Target, YlxR domain-containing protein: MSRKHVPIRFCVGCGKRSPKQELIRIRVDAKGSLVVGEQGEGRGAYLHNDPSCWEAFGARKGLVRSLRRSVERDVRQALVRKLAGTAKQD

Starting minibinder: GNYYSPYSVPMYEDVNGDIHVHVTDANFDKFKAHIRKADPDGKFKINIEGEGIWDIFVFKKSESVSFDIIAKLARDFAKKNGLKLVIVQ

Modelled complex:
């Protein structure tokens, strides 16, 4: 019987690997916007629930390899604002 | 960490009972079509994730999803496409 595994994923913000359960899943929706979601069409990528990781991700542009597509800085910054807004409400 | 050939289909079961099947980008659309043929009623709930060279199909635990069922599906795909199923140790 094969060993059961803890899934590990790469954070697109800081570049470190963590258990998937410690990460936020993001994806590109039909409009090309980044949204948080466990379910949805297309590939997902992962990001720590940590403002420093959000800022690092938002400071880049171009290819997001985990999503297999380019995501421009303005689209990334929109996600960062959503995450920061949600964190403040909590 | 574990390195796997791009000519393999690495597969494992996670601690939650979900089954992870890895294919490269070259095999992504073919594997989607293979799943669609094997599950025409859409009983599998699948999240797709990217990491490195791999597109990872995560089959959510359910009455329709077991290690043996998904291993057979993945092995049939691998054979059909000149790939090798590799059970991650």
């Amino acid at each position: 019987m094969s060993r059961k595994h803890v899934p590990i994923r790469f954070c697109v913000g800081c570049g470190k690997r963590s258990p998937k359960q410690e990460l936020i899943r993001i994806r590109v929706d039909a409009k090309g916007s980044l949204v948080v979601g466990e379910q949805g069409e297309g590939r997902g990528a992962y990001l720590h629930n940590d403002p420093s990781c959000w800022e690092a991700f938002g400071a880049r542009k171009g290819l997001v390899r985990s999503l297999r597509r380019s995501v421009e800085r303005d689209v990334r910054q929109a996600l960062v604002r959503k995450l920061a807004g949600t964190a403040k409400q909590d | 960490g574990n390195y796997y050939s791009p000519y393999s289909v690495p597969m494992y079961e996670d601690v939650n009972g979900d089954i992870h099947v890895h294919v490269t980008d070259a095999n992504f659309d073919k594997f989607k079509a293979h799943i669609r043929k094997a599950d025409p009623d859409g009983k599998f709930k699948i999240n797709i994730e990217g990491e490195g060279i791999w597109d990872i199909f995560v089959f959510k635990k359910s009455e329709s999803v077991s290690f043996d069922i998904i291993a057979k599906l993945a092995r049939d795909f691998a054979k059909k496409n000149g790939l090798k199923l590799v059970i991650v140790q």

All structures and binding outcomes here are computed predictions, untested by experiment.

## Trial 1: E13L, I56V, V58G

Could these mutations cost the starting design, our first reference, some of its grip?

Result: Yes, the predicted grip loosens greatly. Binder Glu13 in strand 1 had a salt bridge to target Lys4, which leucine cannot form. Binder Ile56 and Val58 in strand 4 only grazed the target. The variant cannot be placed reliably, and no single mutation can be blamed.

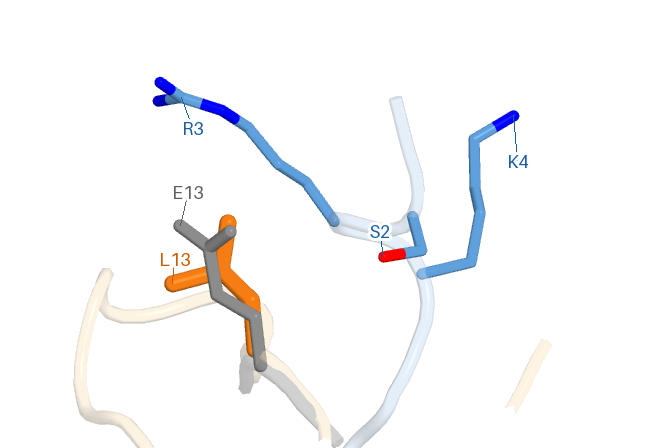
E13L near target Ser2, Arg3 and Lys4, with the old side chain gray, the new one orange and target residues blue. Each close-up shows one of several predicted models, with close polar atoms joined by dashes; a bond that most other predictions lack is treated as absent in the text.

## Trial 2: V15E

Is V15E favourable for binding?

Result: No, it is predicted to be unfavourable. The binder's loop residue Val15 lay against target Lys4, His5 and Val6. A carboxylate may suit this packing poorly, though the variant's position is uncertain.

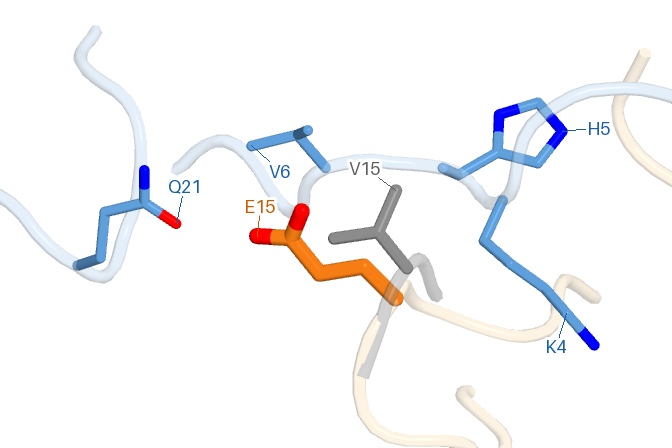
V15E near target Lys4, His5 and Val6.

## Trial 3: I48M, W54R, D55F

How do these mutations alter the interaction?

Result: The modelled interaction is diminished, with no dependable structure. Binder Ile48 in strand 3 rested against target Arg43. In strand 4, binder Trp54 hydrogen-bonded through its backbone to target Arg68, and binder Asp55 formed salt bridges with both arginines. Removing an acid and adding a positive charge here may be costly.

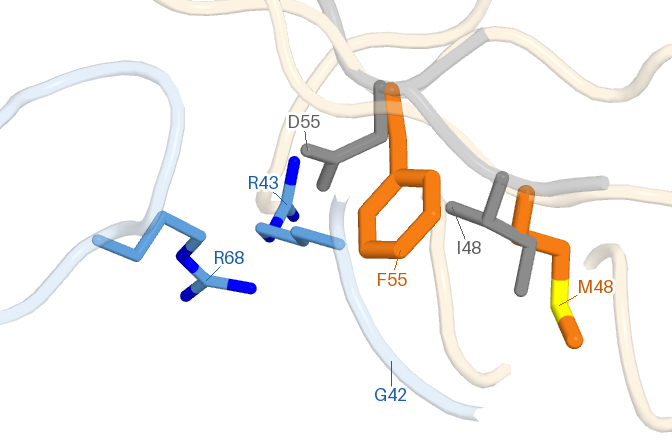
I48M and D55F near target Arg43 and Arg68.

## Trial 4: H20I, I48E, V58M

What would you expect from this combination?

Result: Expect weaker binding. Binder His20 in strand 2 touched target Pro7 and hydrogen-bonded to target Arg9, a bond isoleucine's side chain cannot make. I48E also puts charge at a nonpolar packing position. Without a trustworthy model, the cause stays open.

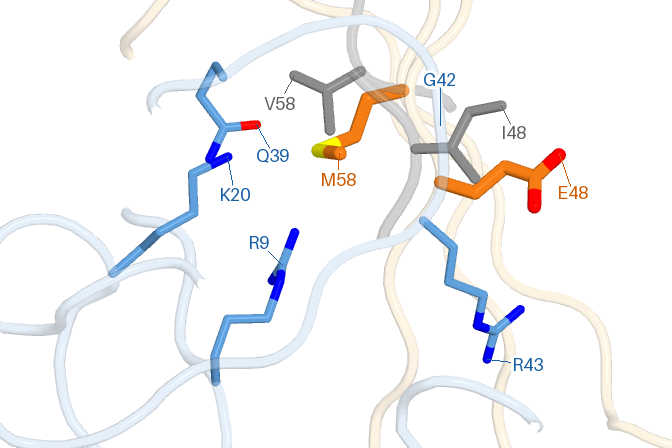
I48E and V58M with target Arg9, Lys20 and Arg43.

## Trial 5: Y7N, N47Q, E51Q

Would these mutations make the complex more or less stable?

Result: More stable, by prediction, and this becomes the reference. In strand 3, binder Gln47 keeps asparagine's hydrogen bond to the backbone of target Glu38 and also reaches its side chain. In the following loop, binder Gln51 trades glutamate's salt bridge with target Arg17 for packing against target Phe10 and a hydrogen bond to its backbone. Binder loop position 7 makes no lasting contact either way. The credit cannot be divided among the mutations.

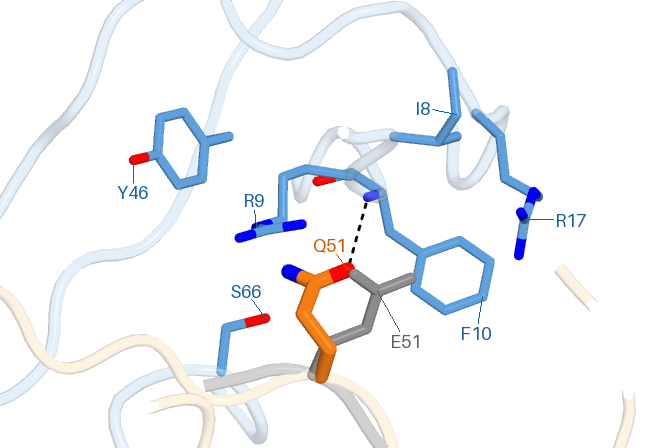
E51Q near target Arg9, Phe10 and Arg17.

## Trial 6: D14H

Could D14H cost the binder some grip?

Result: Yes, the predicted grip loosens sharply. Binder Asp14 in strand 1 sat against target Pro7. Histidine's bulk or the lost negative charge may matter, but no reliable arrangement emerges to show which.

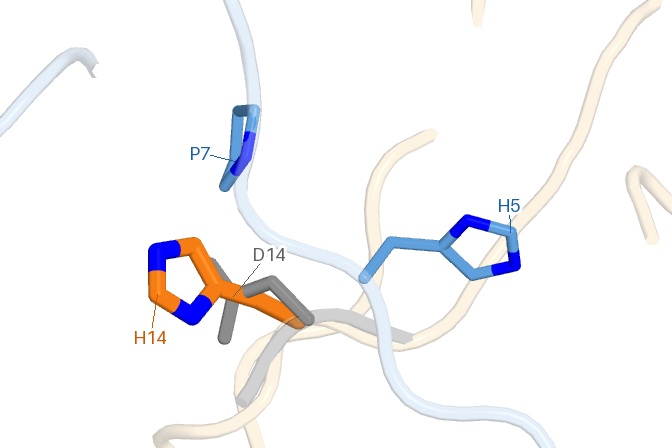
D14H near target His5 and Pro7.

## Trial 7: I56L

Could you say whether I56L is favourable?

Result: It is computed to be unfavourable. Binder Leu56 presses on target Arg9, which isoleucine only brushed, while binder Val88 loses its packing against target His5. These contacts do not clearly explain the decline.

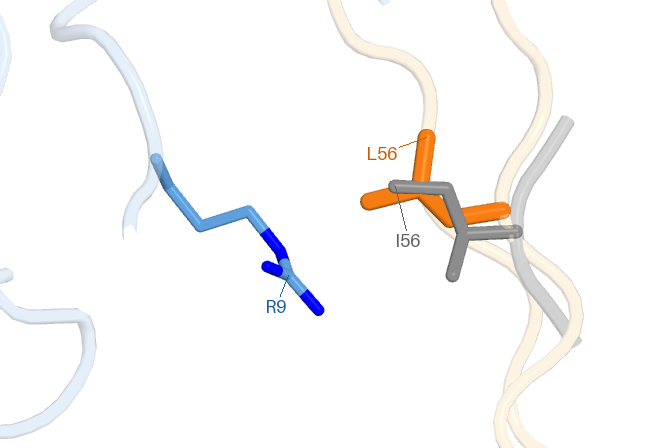
I56L beside target Arg9.

## Trial 8: Q51A

How does Q51A alter the interaction?

Result: The predicted interaction is diminished. Binder Gln51 lay against target Arg9 and Phe10 and hydrogen-bonded to the latter's backbone. Alanine scarcely reaches that phenylalanine, suggesting that glutamine's length and amide are useful.

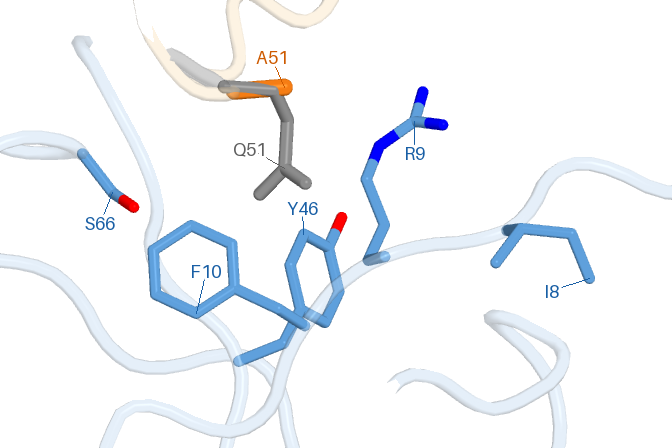
Q51A near target Arg9 and Phe10.

## Trial 9: F28R

What would you expect from F28R?

Result: Expect weaker binding. Binder Phe28 in helix 1 leaned on target Arg43. Aromatic rings pair well with arginine, whereas another arginine probably repels it, although the new contacts are unresolved.

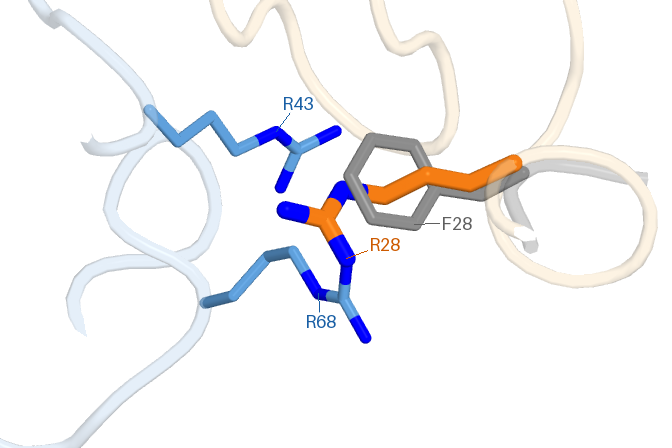
F28R near target Arg43 and Arg68.

## Trial 10: H20E, Q47H, G50D

Would this set leave the complex more or less stable?

Result: Less stable, as modelled. Binder Glu20 and Asp50 gain salt bridges to target Arg9 and Arg43, respectively. However, binder His47 loses glutamine's hydrogen bonds to target Glu38, and the backbones of binder Gly52 and Trp54 release target Arg68. The new charge pairs apparently fail to compensate.

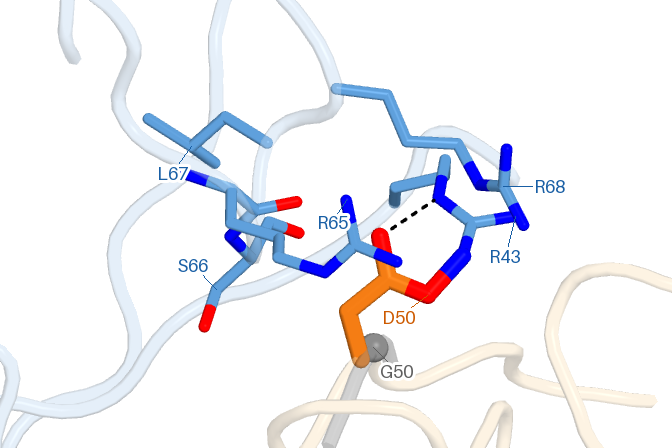
G50D near target Arg43, Ser66 and Arg68.

## Trial 11: D25E

Could D25E weaken the binder's grip?

Result: No, the predicted grip tightens, and this becomes the reference. Binder Glu25 in helix 1 packs and forms a salt bridge with target Arg68, just as aspartate did. Extra reach may improve the geometry, but the contacts do not explain the gain.

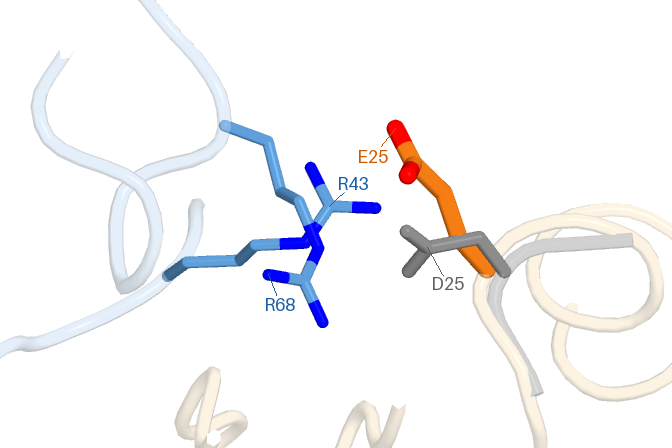
D25E near target Arg43 and Arg68.

## Trial 12: Y12L, E25K, E49D

Is this combination favourable for binding?

Result: No, it is predicted to be strongly unfavourable. Binder Tyr12 in strand 1 rested on target His5, and binder Glu49 in strand 3 paired with target Arg9 and Lys20. E25K reverses a charge facing target Arg68, so repulsion is plausible, but there is no credible structure and no mutation is isolated.

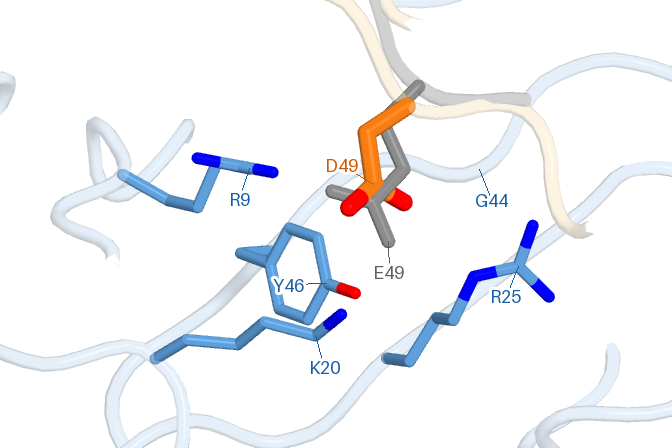
E49D, with the variant overlaid on the reference's pose, near target Arg9, Lys20, Arg25 and Tyr46.

## Trial 13: E13Y

What does E13Y do to the interaction?

Result: The computed interaction is diminished. Binder Tyr13 keeps the backbone hydrogen bond to target His5 but loses glutamate's packing and salt bridge with target Lys4. This suggests the acidic side chain itself contributes.

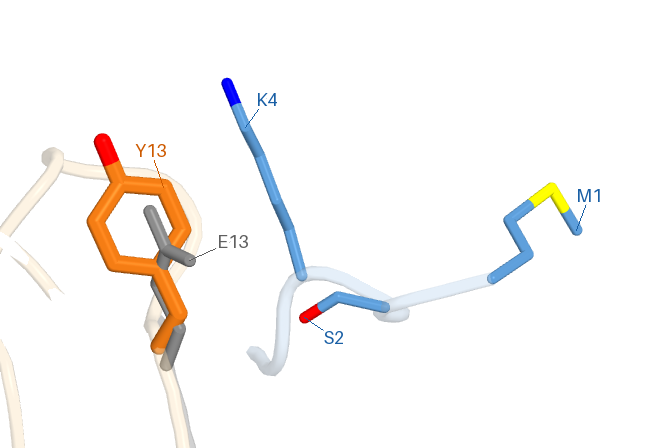
E13Y near target Met1, Ser2 and Lys4.

## Trial 14: S8E

What would you expect from S8E?

Result: Expect roughly unchanged binding, so the reference keeps Ser8. Neither residue at this strand 1 position steadily touches the target, so the added charge probably has no partner.

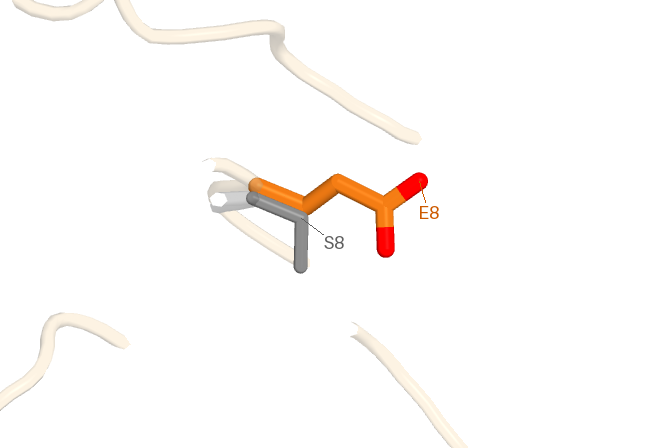
S8E, with no target residue close enough to draw.

## Trial 15: G52P

With G52P, would the complex be more or less stable?

Result: Much more stable, by prediction, and this becomes the reference. The binder's loop residue Gly52 hydrogen-bonded through its backbone to target Arg68, whereas proline sits against target Phe10. The backbone of binder Gln51 now bonds to that arginine, and binder Ile56 settles against target Arg9, while binder Gly50 loses its bonds to target Ser66. Proline's ring may both supply nonpolar surface and stiffen the loop.

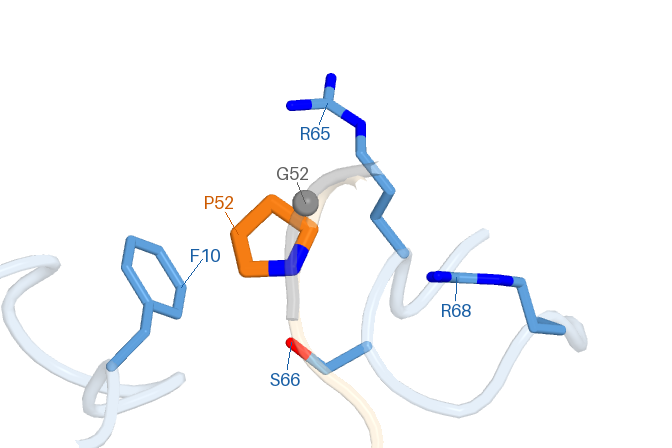
G52P near target Phe10, Ser66 and Arg68.

## Trial 16: V15M

Could V15M cost the binder some grip?

Result: No, the predicted grip stays about the same, and the reference keeps Val15. Methionine preserves the packing against target Lys4 and the backbone bond to target His5, so either nonpolar residue seems adequate. Binder Tyr12 gains contacts with target Pro7 and Arg9 without evident benefit.

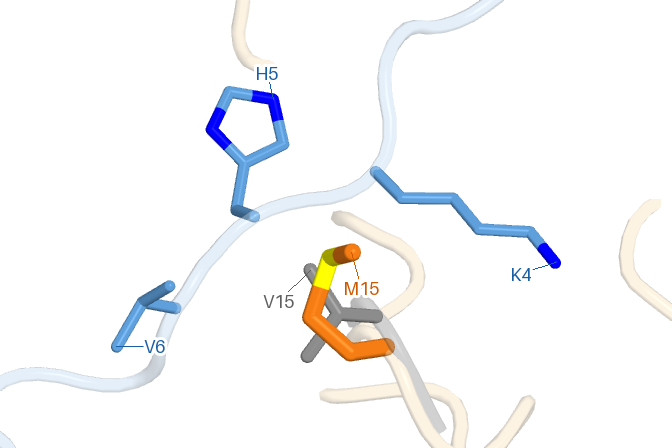
V15M near target Lys4, His5 and Val6.

## Trial 17: Y12H

Is Y12H a favourable change?

Result: No, the prediction is unfavourable. Both side chains lie against target His5, so the contacts leave the loss unexplained. Tyrosine's larger ring may fit better.

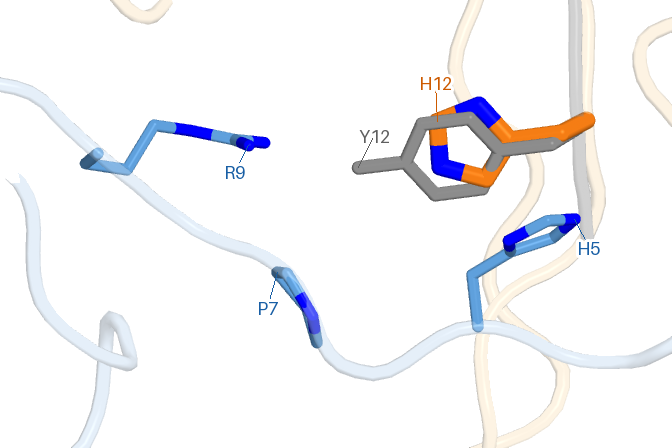
Y12H near target His5, Pro7 and Arg9.

## Trial 18: E49D

How does E49D alone alter the interaction?

Result: The predicted interaction is enhanced, and this becomes the reference. Binder Asp49 retains glutamate's salt bridges to target Arg9 and Lys20 and its hydrogen bond to target Tyr46, and adds a bridge to target Arg25. The shorter acid seems to fit this basic cluster better. The loss in trial 12 therefore probably arose from the accompanying mutations, though that design also lacked Pro52.

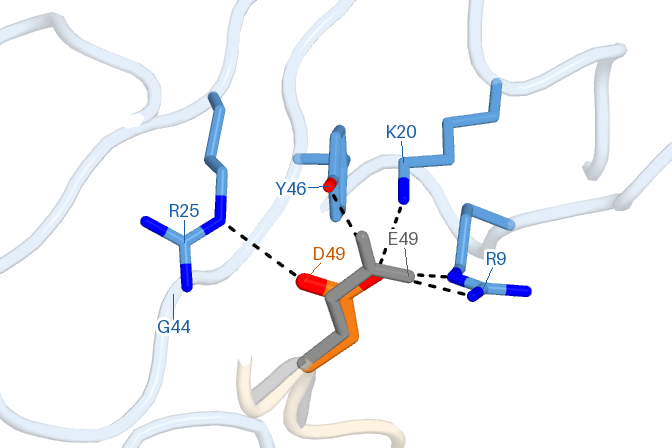
E49D near target Arg9, Lys20, Arg25 and Tyr46.

The best design carries Y7N, D25E, N47Q, E49D, E51Q and G52P, and is predicted to bind far better than the start: GNYYSPNSVPMYEDVNGDIHVHVTEANFDKFKAHIRKADPDGKFKIQIDGQPIWDIFVFKKSESVSFDIIAKLARDFAKKNGLKLVIVQ

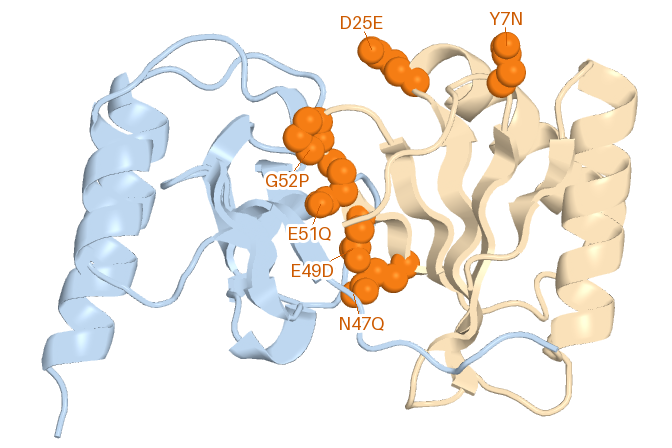
The final complex, with the target pale blue, the binder pale orange and side chains that differ from the start as orange spheres.

The predictions favour well-placed acids against this basic target: binder Asp49 among target Arg9, Lys20 and Arg25, binder Glu25 at target Arg68, and binder Glu13 at target Lys4. Binder Asp55 bridges target Arg43 and Arg68, and binder Gln47 hydrogen-bonds to target Glu38, though neither position was tested alone.

They also favour binder Gln51 and Pro52 around target Phe10, and the aromatic rings of binder Phe28 and Tyr12 against target Arg43 and His5, respectively. Binder position 15 accepts nonpolar valine or methionine.

In the binder, they argue against arginine at 28, histidine at 12 or 14, tyrosine at 13, glutamate at 15, alanine at 51 and leucine at 56. New salt bridges need not help when existing hydrogen bonds are lost in the exchange.